Mutations in an antibody Fv against an Lrp family transcriptional regulator

The target is a DNA-binding Lrp family transcriptional regulator from Pseudomonadota: MQAIFVQFKCRPGRAYAVADALVEGVEEISEVYSTSGQYDLLAKFYLAPDRDIGHFVTERLQTLDGVSDTFTTVAFKAFGRG

The starting Fv has a heavy chain (HC) and a light chain (LC), each numbered sequentially: VH: QVQLVQSGAEVKKPGASVKVSCKASGYNFTRHIMHWVRQAPGQGLEWIGKIYPKFGTAHFNQKFEDRATLTVDRSTSTVYMELSSLRSEDTAVYYCAKSLLGSMEYWGQGTTVTVSS VL: DIQMTQSPSSLSASVGDRVTITCRTSGNIEKDFAWYQQKPGKAPKLLIYNADNLADAVPSRFSGSGSGTDYTLTISSLQPEDFATYYCQHYYGITQTFGGGTKVEIK

Structure prediction before any mutation:
């Protein structure tokens, strides 16, 4: 399994609805947090090693109602227990 | 298909605690938020809180935050609601409900909790 | 917290009547809104979610409408089995709030 981290920018007032939709609609999710700063949510996903990350983000995440932008960080090597 | 089966009625004295179970079947238990709602006799519906069975985290109505606990047993697909420091005004029917996009699609049969001295 | 005002608190109607129940919110909830029917001694039943989506197995005489702060449940032609109490609910943000209820009685 490969890990990706996705930050979500949400329309005002939509962050918690997006968080619930992520939990209920995206089985690959392992963690989700509301955050301060430029983004409103941070989520971690585990994907199969051969999974198309770009397609997953564009088709499963960016299509959620209330999401205005995403920023994806692909994790390569873990230095701690994940 | 989807079923939420709750534990039986409880009679408690003021100051005690109650723990109500809600066993789910017919759907993917960890993918759906579970709500708890109560209804005092002759009164409307009051939201207690919700739990994310995948994570075990819960969020509460502020009114209950210091007295209510939600827990999950994933191996039995069961959610538990515990309410401590019971008062007579906690006498109500307590429901669990499976979410649909923030709404409450399927409801348990209800558990009557009676608090009397 | 977003407050909800459901009206009327009760109404009397005849079979075949068009019935309208309203909820108003103190702030914009972006259609994070549901309607429930409850009969005595029974758990509530979901009728409408996301303001205007009909839930499974709910008769088409039920419809929801509204946006922002104003939401409406309509029963186009009241049937004998529709005499019940109706509740609105918002799920905007992390908390949930129910309206006070509307009892629909036989005229």
């Amino acid at each position: 399994m490969q890990a990706i981290f996705v930050q979500f920018k949400c329309r005002p007032g939509r962050a918690y609805a997006v968080a619930d939709a992520l939990v209920e609609g995206v089985e690959e999710i392992s963690e989700v947090y509301s955050t301060s700063g430029q983004y409103d949510l941070l989520a971690k996903f585990y994907l199969a090693p051969d999974r198309d990350i770009g397609h997953f983000v564009t088709e499963r995440l960016q299509t959620l109602d209330g999401v205005s932008d995403t920023f994806t960080t692909v994790a390569f090597k873990a230095f701690g227990r994940g | 298909q989807v079923q939420l089966v709750q534990s039986g009625a409880e009679v408690k004295k003021p100051g005690a605690s109650v723990k109500v179970s809600c066993k789910a079947s017919g759907y993917n238990f960890t993918r759906h938020i579970m709500h708890w709602v109560r209804q005092a006799p002759g009164q409307g519906l009051e939201w207690i809180g919700k739990i994310y069975p995948k994570f075990g985290t819960a969020h509460f109505n502020q009114k209950f935050e210091d007295r209510a606990t939600l827990t999950v047993d994933r191996s039995t697909s069961t959610v538990y609601m515990e309410l401590s420091s019971l008062r007579s005004e906690d006498t109500a029917v307590y429901y669990c409900a499976k979410s649909l996009l923030g709404s409450m699609e399927y409801w348990g049969q209800g558990t009557t909790v009676t608090v009397s001295s | 917290d977003i407050q909800m005002t459901q009206s009327p608190s009760s109404l009397s109607a005849s079979v075949g009547d068009r019935v309208t129940i309203t909820c108003r919110t103190s702030g914009n909830i972006e259609k994070d809104f549901a309607w429930y029917q409850q009969k005595p001694g029974k758990a509530p039943k979901l009728l409408i979610y996301n303001a205007d989506n009909l839930a499974d197995a709910v008769p088409s005489r039920f419809s929801g409408s509204g946006s922002g702060t104003d939401y409406t449940l309509t029963i186009s032609s009241l049937q004998p089995e529709d005499f019940a109490t109706y509740y609105c609910q918002h799920y905007y943000g992390i908390t949930q709030t129910f309206g006070g209820g509307t009892k629909v009685e036989i005229k």

All structures and outcomes here come from comparing computed models, and none is measured.

The first step mutates HC His32 to Lys and LC Gln96 to Tyr. The histidine only grazes target Glu24, and the glutamine has no consistent partner. The modelled interface after these mutations is more stable, and the pair becomes the baseline, the design that further mutations are made from and compared with. HC Lys32 packs against target Glu24, while LC Tyr96 just reaches target Asp20. A positive side chain plausibly suits this acidic helix, though the two contributions cannot be separated.

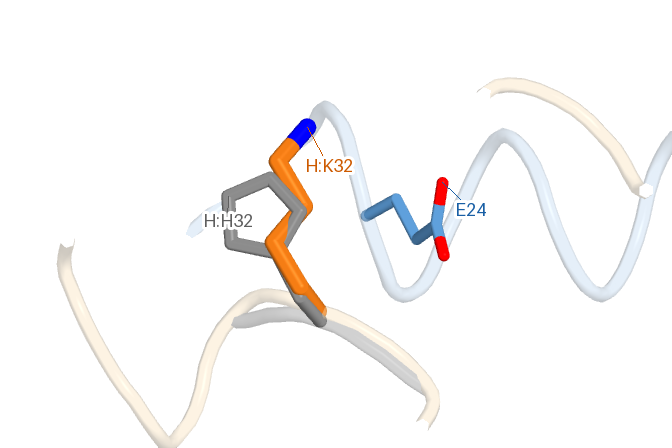
HC His32 to Lys beside target Glu24, with the old side chain in gray, the new one in orange and the target in blue. Throughout, dashed lines are the polar contacts of just the one model drawn; only those that persist from model to model count as bonds in the text.

The next step changes HC Leu101, a CDR-H3 residue in marginal contact with target Glu24, to Tyr. Following this mutation, the complex is predicted to be about equally stable, and the baseline stays. The tyrosine also only brushes Glu24, so its ring seems to add little. Elsewhere, LC Glu30 loses its salt bridge to target Arg14 without an evident net cost.

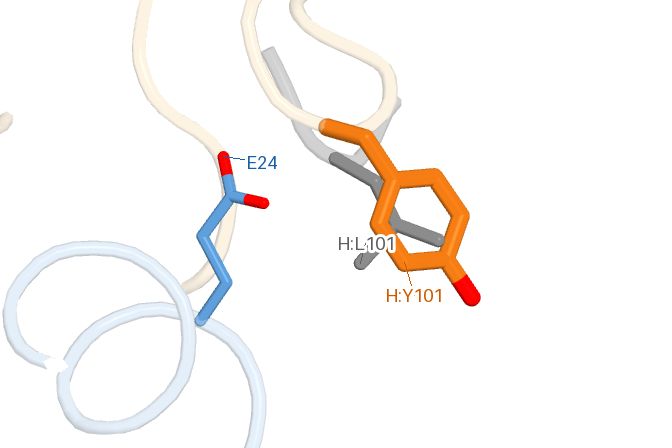
HC Leu101 to Tyr, with target Glu24.

HC Arg31 to Ser is then paired with HC Tyr52 to Val. The arginine forms a salt bridge with target Glu27 and a hydrogen bond to the backbone of target Glu24. The tyrosine hydrogen-bonds to target Asp20 and packs against it and Val23. Predicted binding decreases, and the pair is dropped. HC Ser31 scarcely reaches target Val23 and Glu24, and HC Val52 keeps only the Val23 contact. New packing by HC Ile33 on target Val23 and HC Phe55 on target Ile29 apparently cannot replace the lost polar bonds.

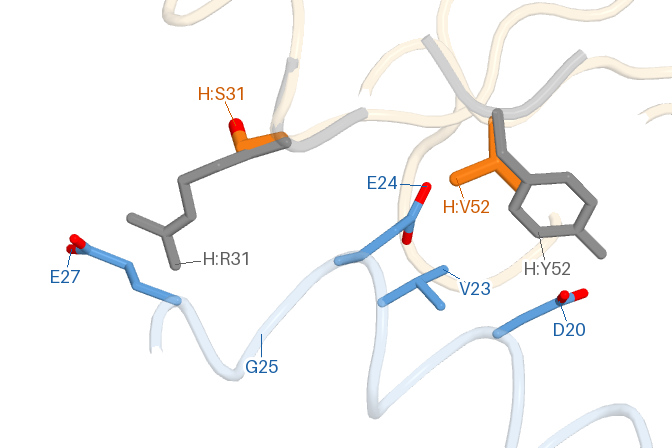
HC Arg31 to Ser and HC Tyr52 to Val, with target Asp20, Val23, Glu24 and Glu27.

Another step mutates HC Arg31 to Ala and HC Tyr52 to Leu, again replacing partners of target Asp20, Val23, Glu24 and Glu27. The interface is expected to be far less stable, and neither mutation is kept. The variant cannot be placed reliably on the target, so its contacts are unknown. Neither new side chain can form a hydrogen bond, which may be part of the cause.

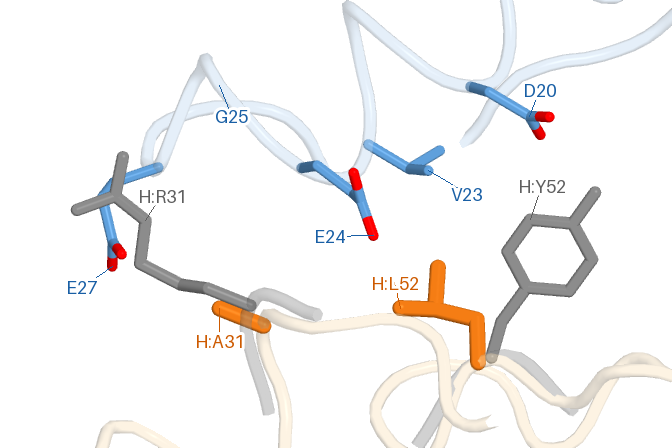
HC Arg31 to Ala and HC Tyr52 to Leu, with target Asp20, Val23, Glu24 and Glu27.

HC Lys50, which forms a salt bridge from CDR-H2 to target Asp20, is next changed to Pro. The modelled complex is much less stable, so the lysine stays. Proline makes no lasting contact, although HC Phe55 gains packing on target Glu31 and Val32, and HC His59 on target Tyr16. This single mutation suggests that Asp20 needs its positive partner, though proline may also distort the binder's backbone.

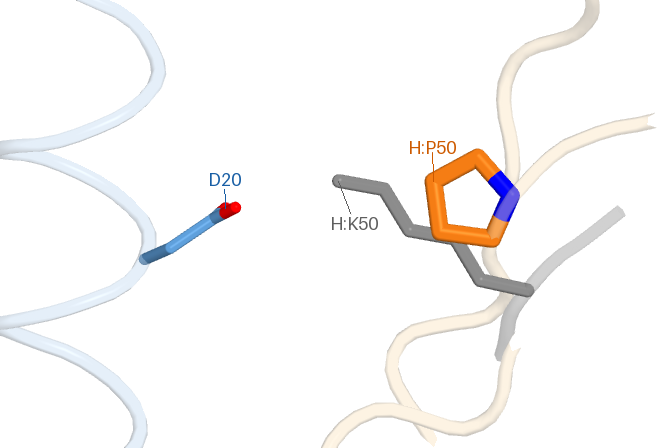
HC Lys50 to Pro, with target Asp20.

HC Arg31 to Met and HC Lys50 to His together replace the salt-bridge partners of target Glu27 and Asp20, respectively. The computed change in binding is a large decrease, and the baseline stands. HC Met31 lies against target Gly25 and Glu27, while HC His50 finds no steady partner. Histidine is shorter than lysine and mostly neutral, so the missing Asp20 bridge is again a likely cause, with the methionine's share unknown.

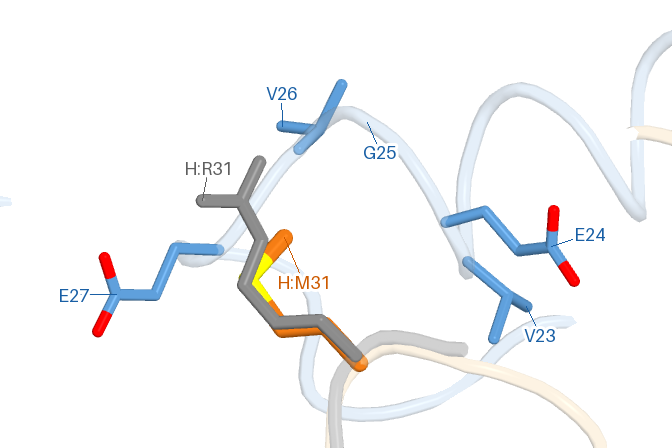
HC Arg31 to Met, with target Val23 through Glu27.

The following step combines HC Arg31 to His with LC Tyr92 to Glu. The arginine bonds to target Glu24 and Glu27, and the CDR-L3 tyrosine rests on target Gly13. The predicted interface is about as stable as before, and the pair is not adopted. HC His31 only skims target Val23, Glu24 and Glu27, while LC Glu92 forms a salt bridge with target Arg14. LC Glu30 also comes near the like charge of target Asp65. Gains and losses may be cancelling.

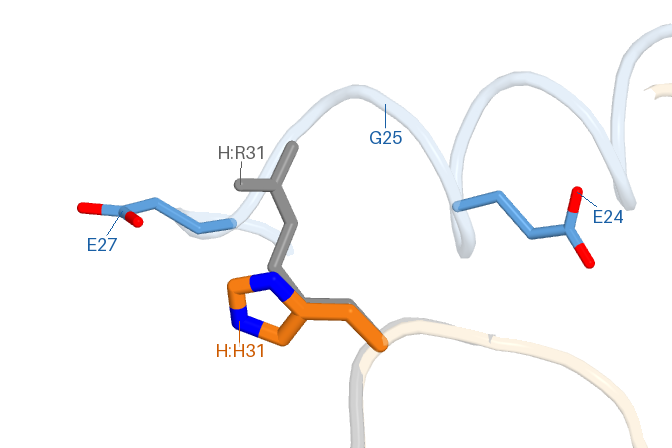
HC Arg31 to His, with target Glu24, Gly25 and Glu27.

Next come HC Tyr52 to Phe and LC Ile29 to Val. The tyrosine engages target Asp20 and Val23, whereas the isoleucine barely reaches target Arg14. Following these mutations, the complex is predicted to be far less stable, and both are discarded. HC Phe52 still packs against Val23 but loses Asp20, and LC Val29 has no regular contact. The missing hydroxyl, a good hydrogen-bond donor to a carboxylate, is the likelier cause, although the valine could also alter its own loop.

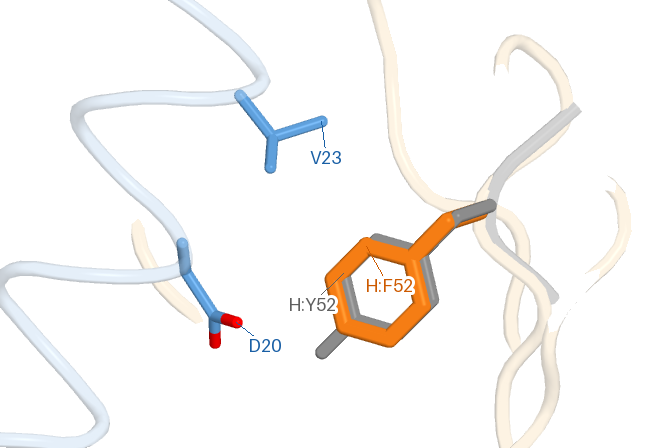
HC Tyr52 to Phe, with target Asp20 and Val23.

HC Arg31 to Asn is tried with HC Ile33 to Val. The arginine bonds to target Glu24 and Glu27, while the isoleucine packs against target Asp20 and Glu24 and hydrogen-bonds to Glu24 through its backbone. Predicted binding falls sharply, leaving the baseline unchanged. HC Asn31 makes only glancing contacts with target Val23, Glu24 and Glu27. HC Val33 keeps both Glu24 interactions but no longer covers Asp20. Shortening both side chains probably loosens the fit of CDR-H1 to the helix.

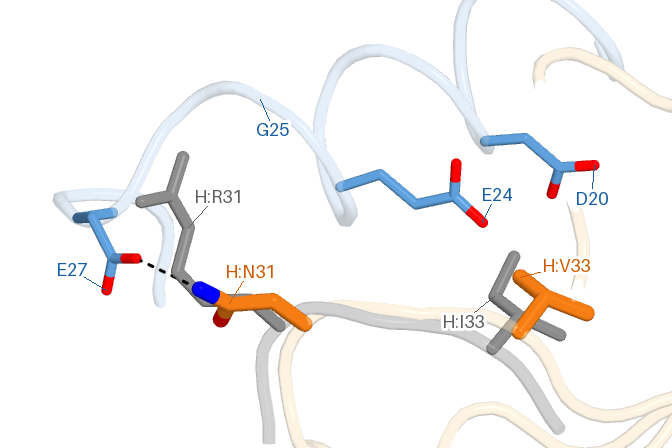
HC Arg31 to Asn and HC Ile33 to Val, with target Asp20, Glu24, Gly25 and Glu27.

LC Tyr92, which lies against target Gly13, is then mutated to Phe. The modelled interface is roughly as stable as before, and the tyrosine is retained. Phenylalanine covers Gly13 as well, suggesting that the ring makes this contact and the hydroxyl is dispensable.

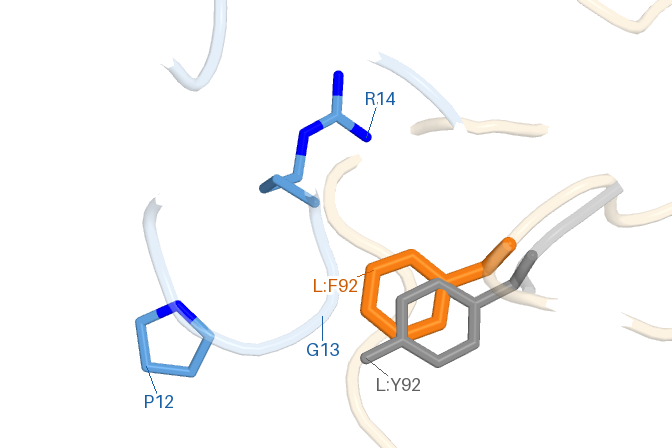
LC Tyr92 to Phe, with target Pro12, Gly13 and Arg14.

The next step joins HC Lys32 to Phe with HC Leu101 to Tyr. The lysine packs against target Glu24, which the leucine only grazes. The resulting complex is computed to be less stable and is set aside. HC Phe32 still packs against Glu24, and HC Tyr101 now packs against target Ala21 and Glu24, with a backbone hydrogen bond to the latter. Since the tyrosine alone makes little difference, the loss points to HC position 32, where positive charge probably matters more than packing.

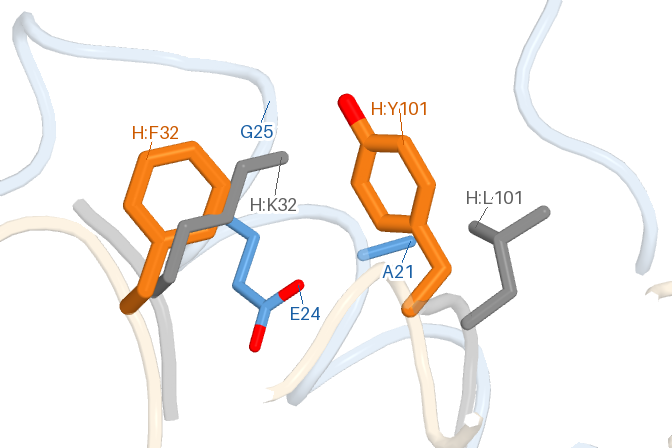
HC Lys32 to Phe and HC Leu101 to Tyr, with target Ala21, Glu24 and Gly25.

HC Tyr52 to Ala and LC Tyr92 to Thr replace two rings, the first on target Asp20 and Val23 and the second on target Gly13. The expected effect on binding is a large decrease, and neither is carried forward. HC Ala52 hardly reaches Val23, LC Thr92 hardly reaches Gly13, and the binder shifts on the target. The rings may help hold its orientation.

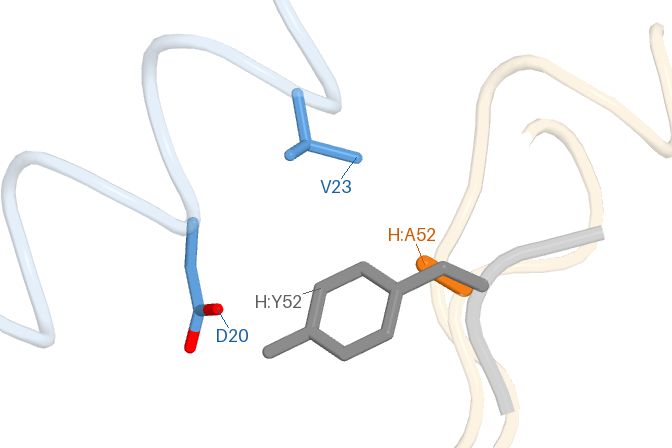
HC Tyr52 to Ala, with target Asp20 and Val23.

HC Leu101, at the fringe of target Glu24, is next mutated to Glu. The interface after this mutation is predicted to be more stable, and HC Glu101 joins HC Lys32 and LC Tyr96 in the baseline. The glutamate also makes only slight contact with Glu24, which carries the same charge. The contacts do not explain this gain.

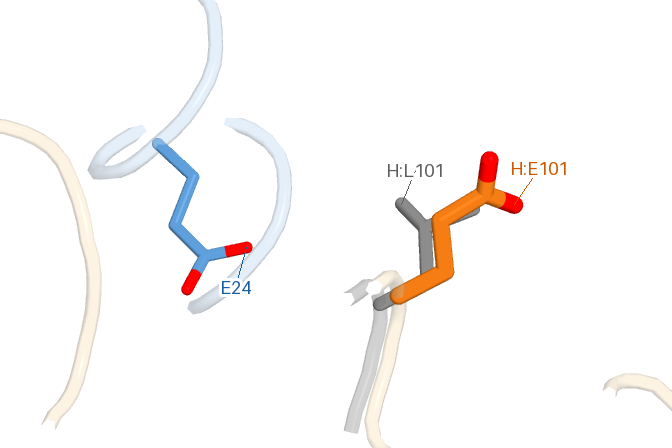
HC Leu101 to Glu, with target Glu24.

On this baseline, HC Ile33 to His replaces the side chain packed against target Asp20 and Glu24. The modelled complex is less stable, so the isoleucine stays. Histidine keeps the packing and backbone bond and adds a hydrogen bond to Glu24, but its neighbours rearrange. HC Tyr52 leaves target Asp20 to bond with the backbone of target Val23, and HC Lys32 stops packing on Glu24. HC Arg31 gains packing on target Glu27, and LC Glu30 approaches the like-charged target Asp65. The added bond seems to cost more valuable contacts nearby.

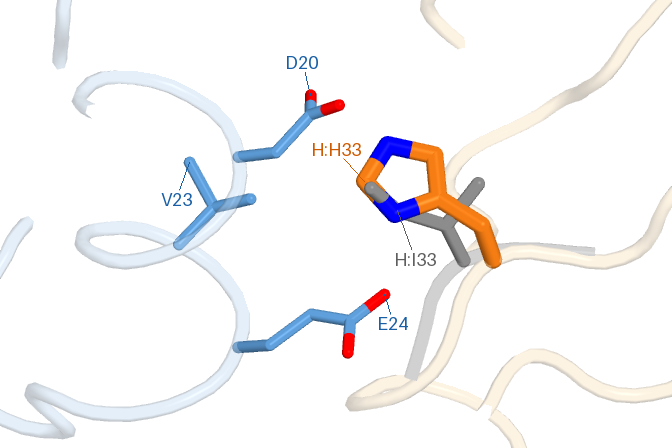
HC Ile33 to His, with target Asp20, Val23 and Glu24.

HC Lys50 to Asn is then combined with HC Phe55 to Gly. The lysine pairs with target Asp20, and the phenylalanine covers target Val23 and Ser30. Predicted binding drops steeply, and the baseline holds. No dependable arrangement of the complex emerges, so the lost charge and lost ring are only plausible explanations.

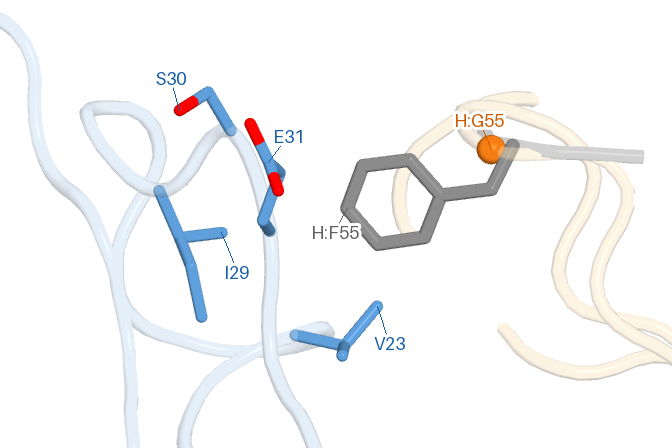
HC Phe55 to Gly, laid onto the earlier design's pose, with target Val23, Ile29, Ser30 and Glu31.

Another step makes HC Tyr52 to His and LC Glu30 to Trp. The tyrosine contacts target Asp20 and Val23, and the glutamate forms a salt bridge with target Arg11. The computed interface is far less stable, and both mutations are dropped. The binder's placement is too uncertain to assign contacts. Disturbing polar interactions on both chains may be responsible.

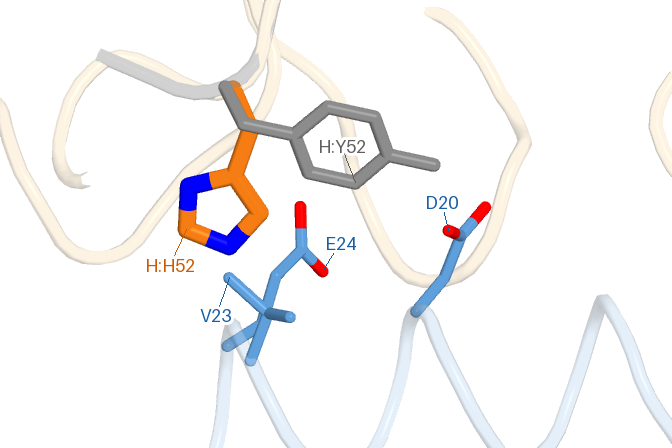
HC Tyr52 to His, laid onto the earlier design's pose, with target Asp20, Val23 and Glu24.

HC Lys54 to Gln comes with HC Phe55 to Tyr. The lysine hydrogen-bonds to the backbone of target Glu27 and Ile29 and packs against Ile29, while the phenylalanine lies on target Val23 and Ser30. Following these mutations, the complex is predicted to be much less stable, and neither is kept. HC Gln54 merely brushes Ile29 and HC Tyr55 retains only Val23, although HC Arg31 gains a bond to the backbone of target Val26. Lysine's long, charged side chain probably suits the carbonyls of this target loop, but the added hydroxyl may share the cost.

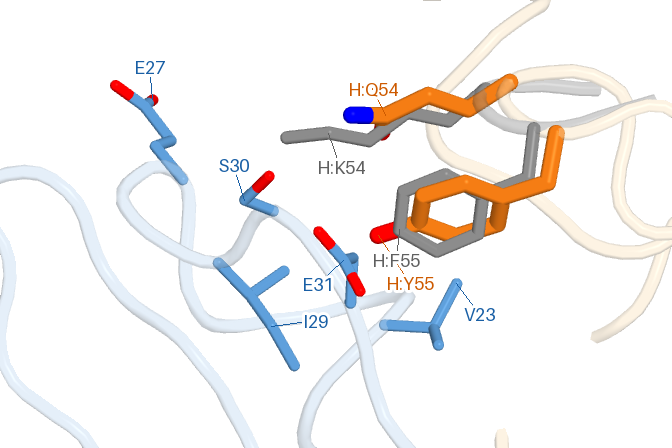
HC Lys54 to Gln and HC Phe55 to Tyr, with target Val23, Glu27, Ile29 and Ser30.

HC Arg31 to Gln is next paired with HC Ser99 to Asn. In this baseline the arginine has only its salt bridge to target Glu27, and the serine hydrogen-bonds to target Glu24. Predicted binding increases, and both mutations enter the baseline. HC Gln31 bonds to the backbone of target Val23 and packs against Glu24 and Glu27. HC Asn99 keeps the hydrogen bond to Glu24 and adds packing. A closer fit around Glu24 plausibly outweighs the lost salt bridge, though neither mutation can be credited alone.

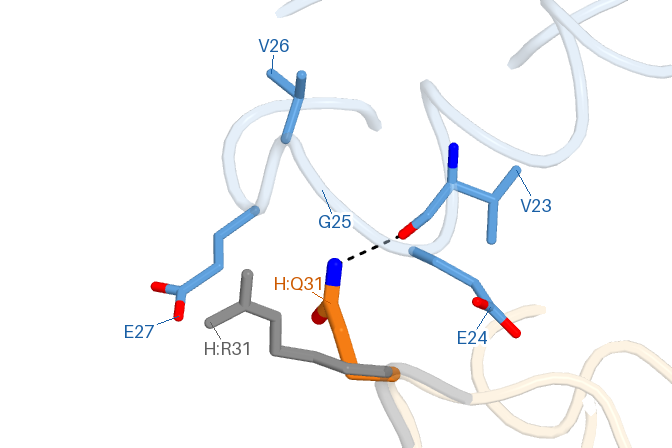
HC Arg31 to Gln, with target Val23 through Glu27.

This design is the best overall, carrying HC Gln31, Lys32, Asn99 and Glu101 together with LC Tyr96. Its interface is modelled with confidence and is predicted to be far more stable than the starting one. Its sequence is: VH: QVQLVQSGAEVKKPGASVKVSCKASGYNFTQKIMHWVRQAPGQGLEWIGKIYPKFGTAHFNQKFEDRATLTVDRSTSTVYMELSSLRSEDTAVYYCAKNLEGSMEYWGQGTTVTVSS VL: DIQMTQSPSSLSASVGDRVTITCRTSGNIEKDFAWYQQKPGKAPKLLIYNADNLADAVPSRFSGSGSGTDYTLTISSLQPEDFATYYCQHYYGITYTFGGGTKVEIK

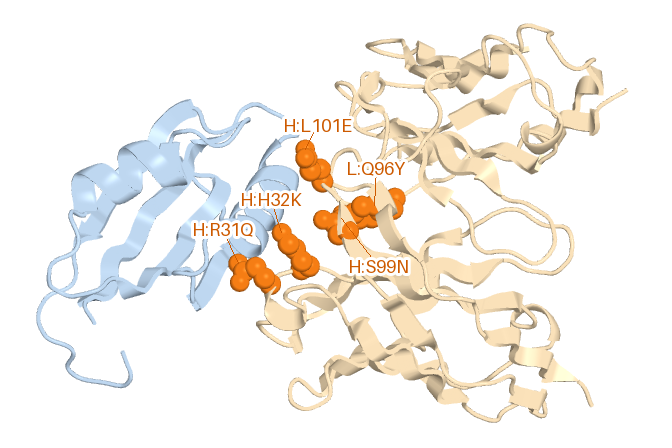
The whole final complex, with the target in pale blue, the binder in pale orange and the side chains that differ from the start as orange spheres.

The predictions favor a binder built around Asp20, Val23 and Glu24 on the target's helix. At Asp20, they favor a positive charge from HC Lys50, a hydroxyl-bearing ring from HC Tyr52 and branched hydrophobic cover from HC Ile33. Around Glu24, they favor a positive HC Lys32 and neutral amides at HC positions 31 and 99, tested as a pair. Glutamate is preferred at HC position 101 for reasons that remain unclear. Beyond the helix, the favored pair is HC Lys54, donating hydrogen bonds to the target's loop backbone, and HC Phe55, lying over target Val23 and Ser30.

On the light chain, the favored design sets acidic LC Glu30 and Asp32 against target Arg11 and Arg14, and hydrophobic LC Ile94 against target Tyr16, though none of these is tested alone. Either Tyr or Phe at LC position 92 serves to cover target Gly13. The predictions argue most consistently against taking a partner away from target Asp20, even through a conservative substitution. They also disfavor aromatic replacements at HC positions 32 and 33, and extra contacts that come at the expense of existing bonds to the helix.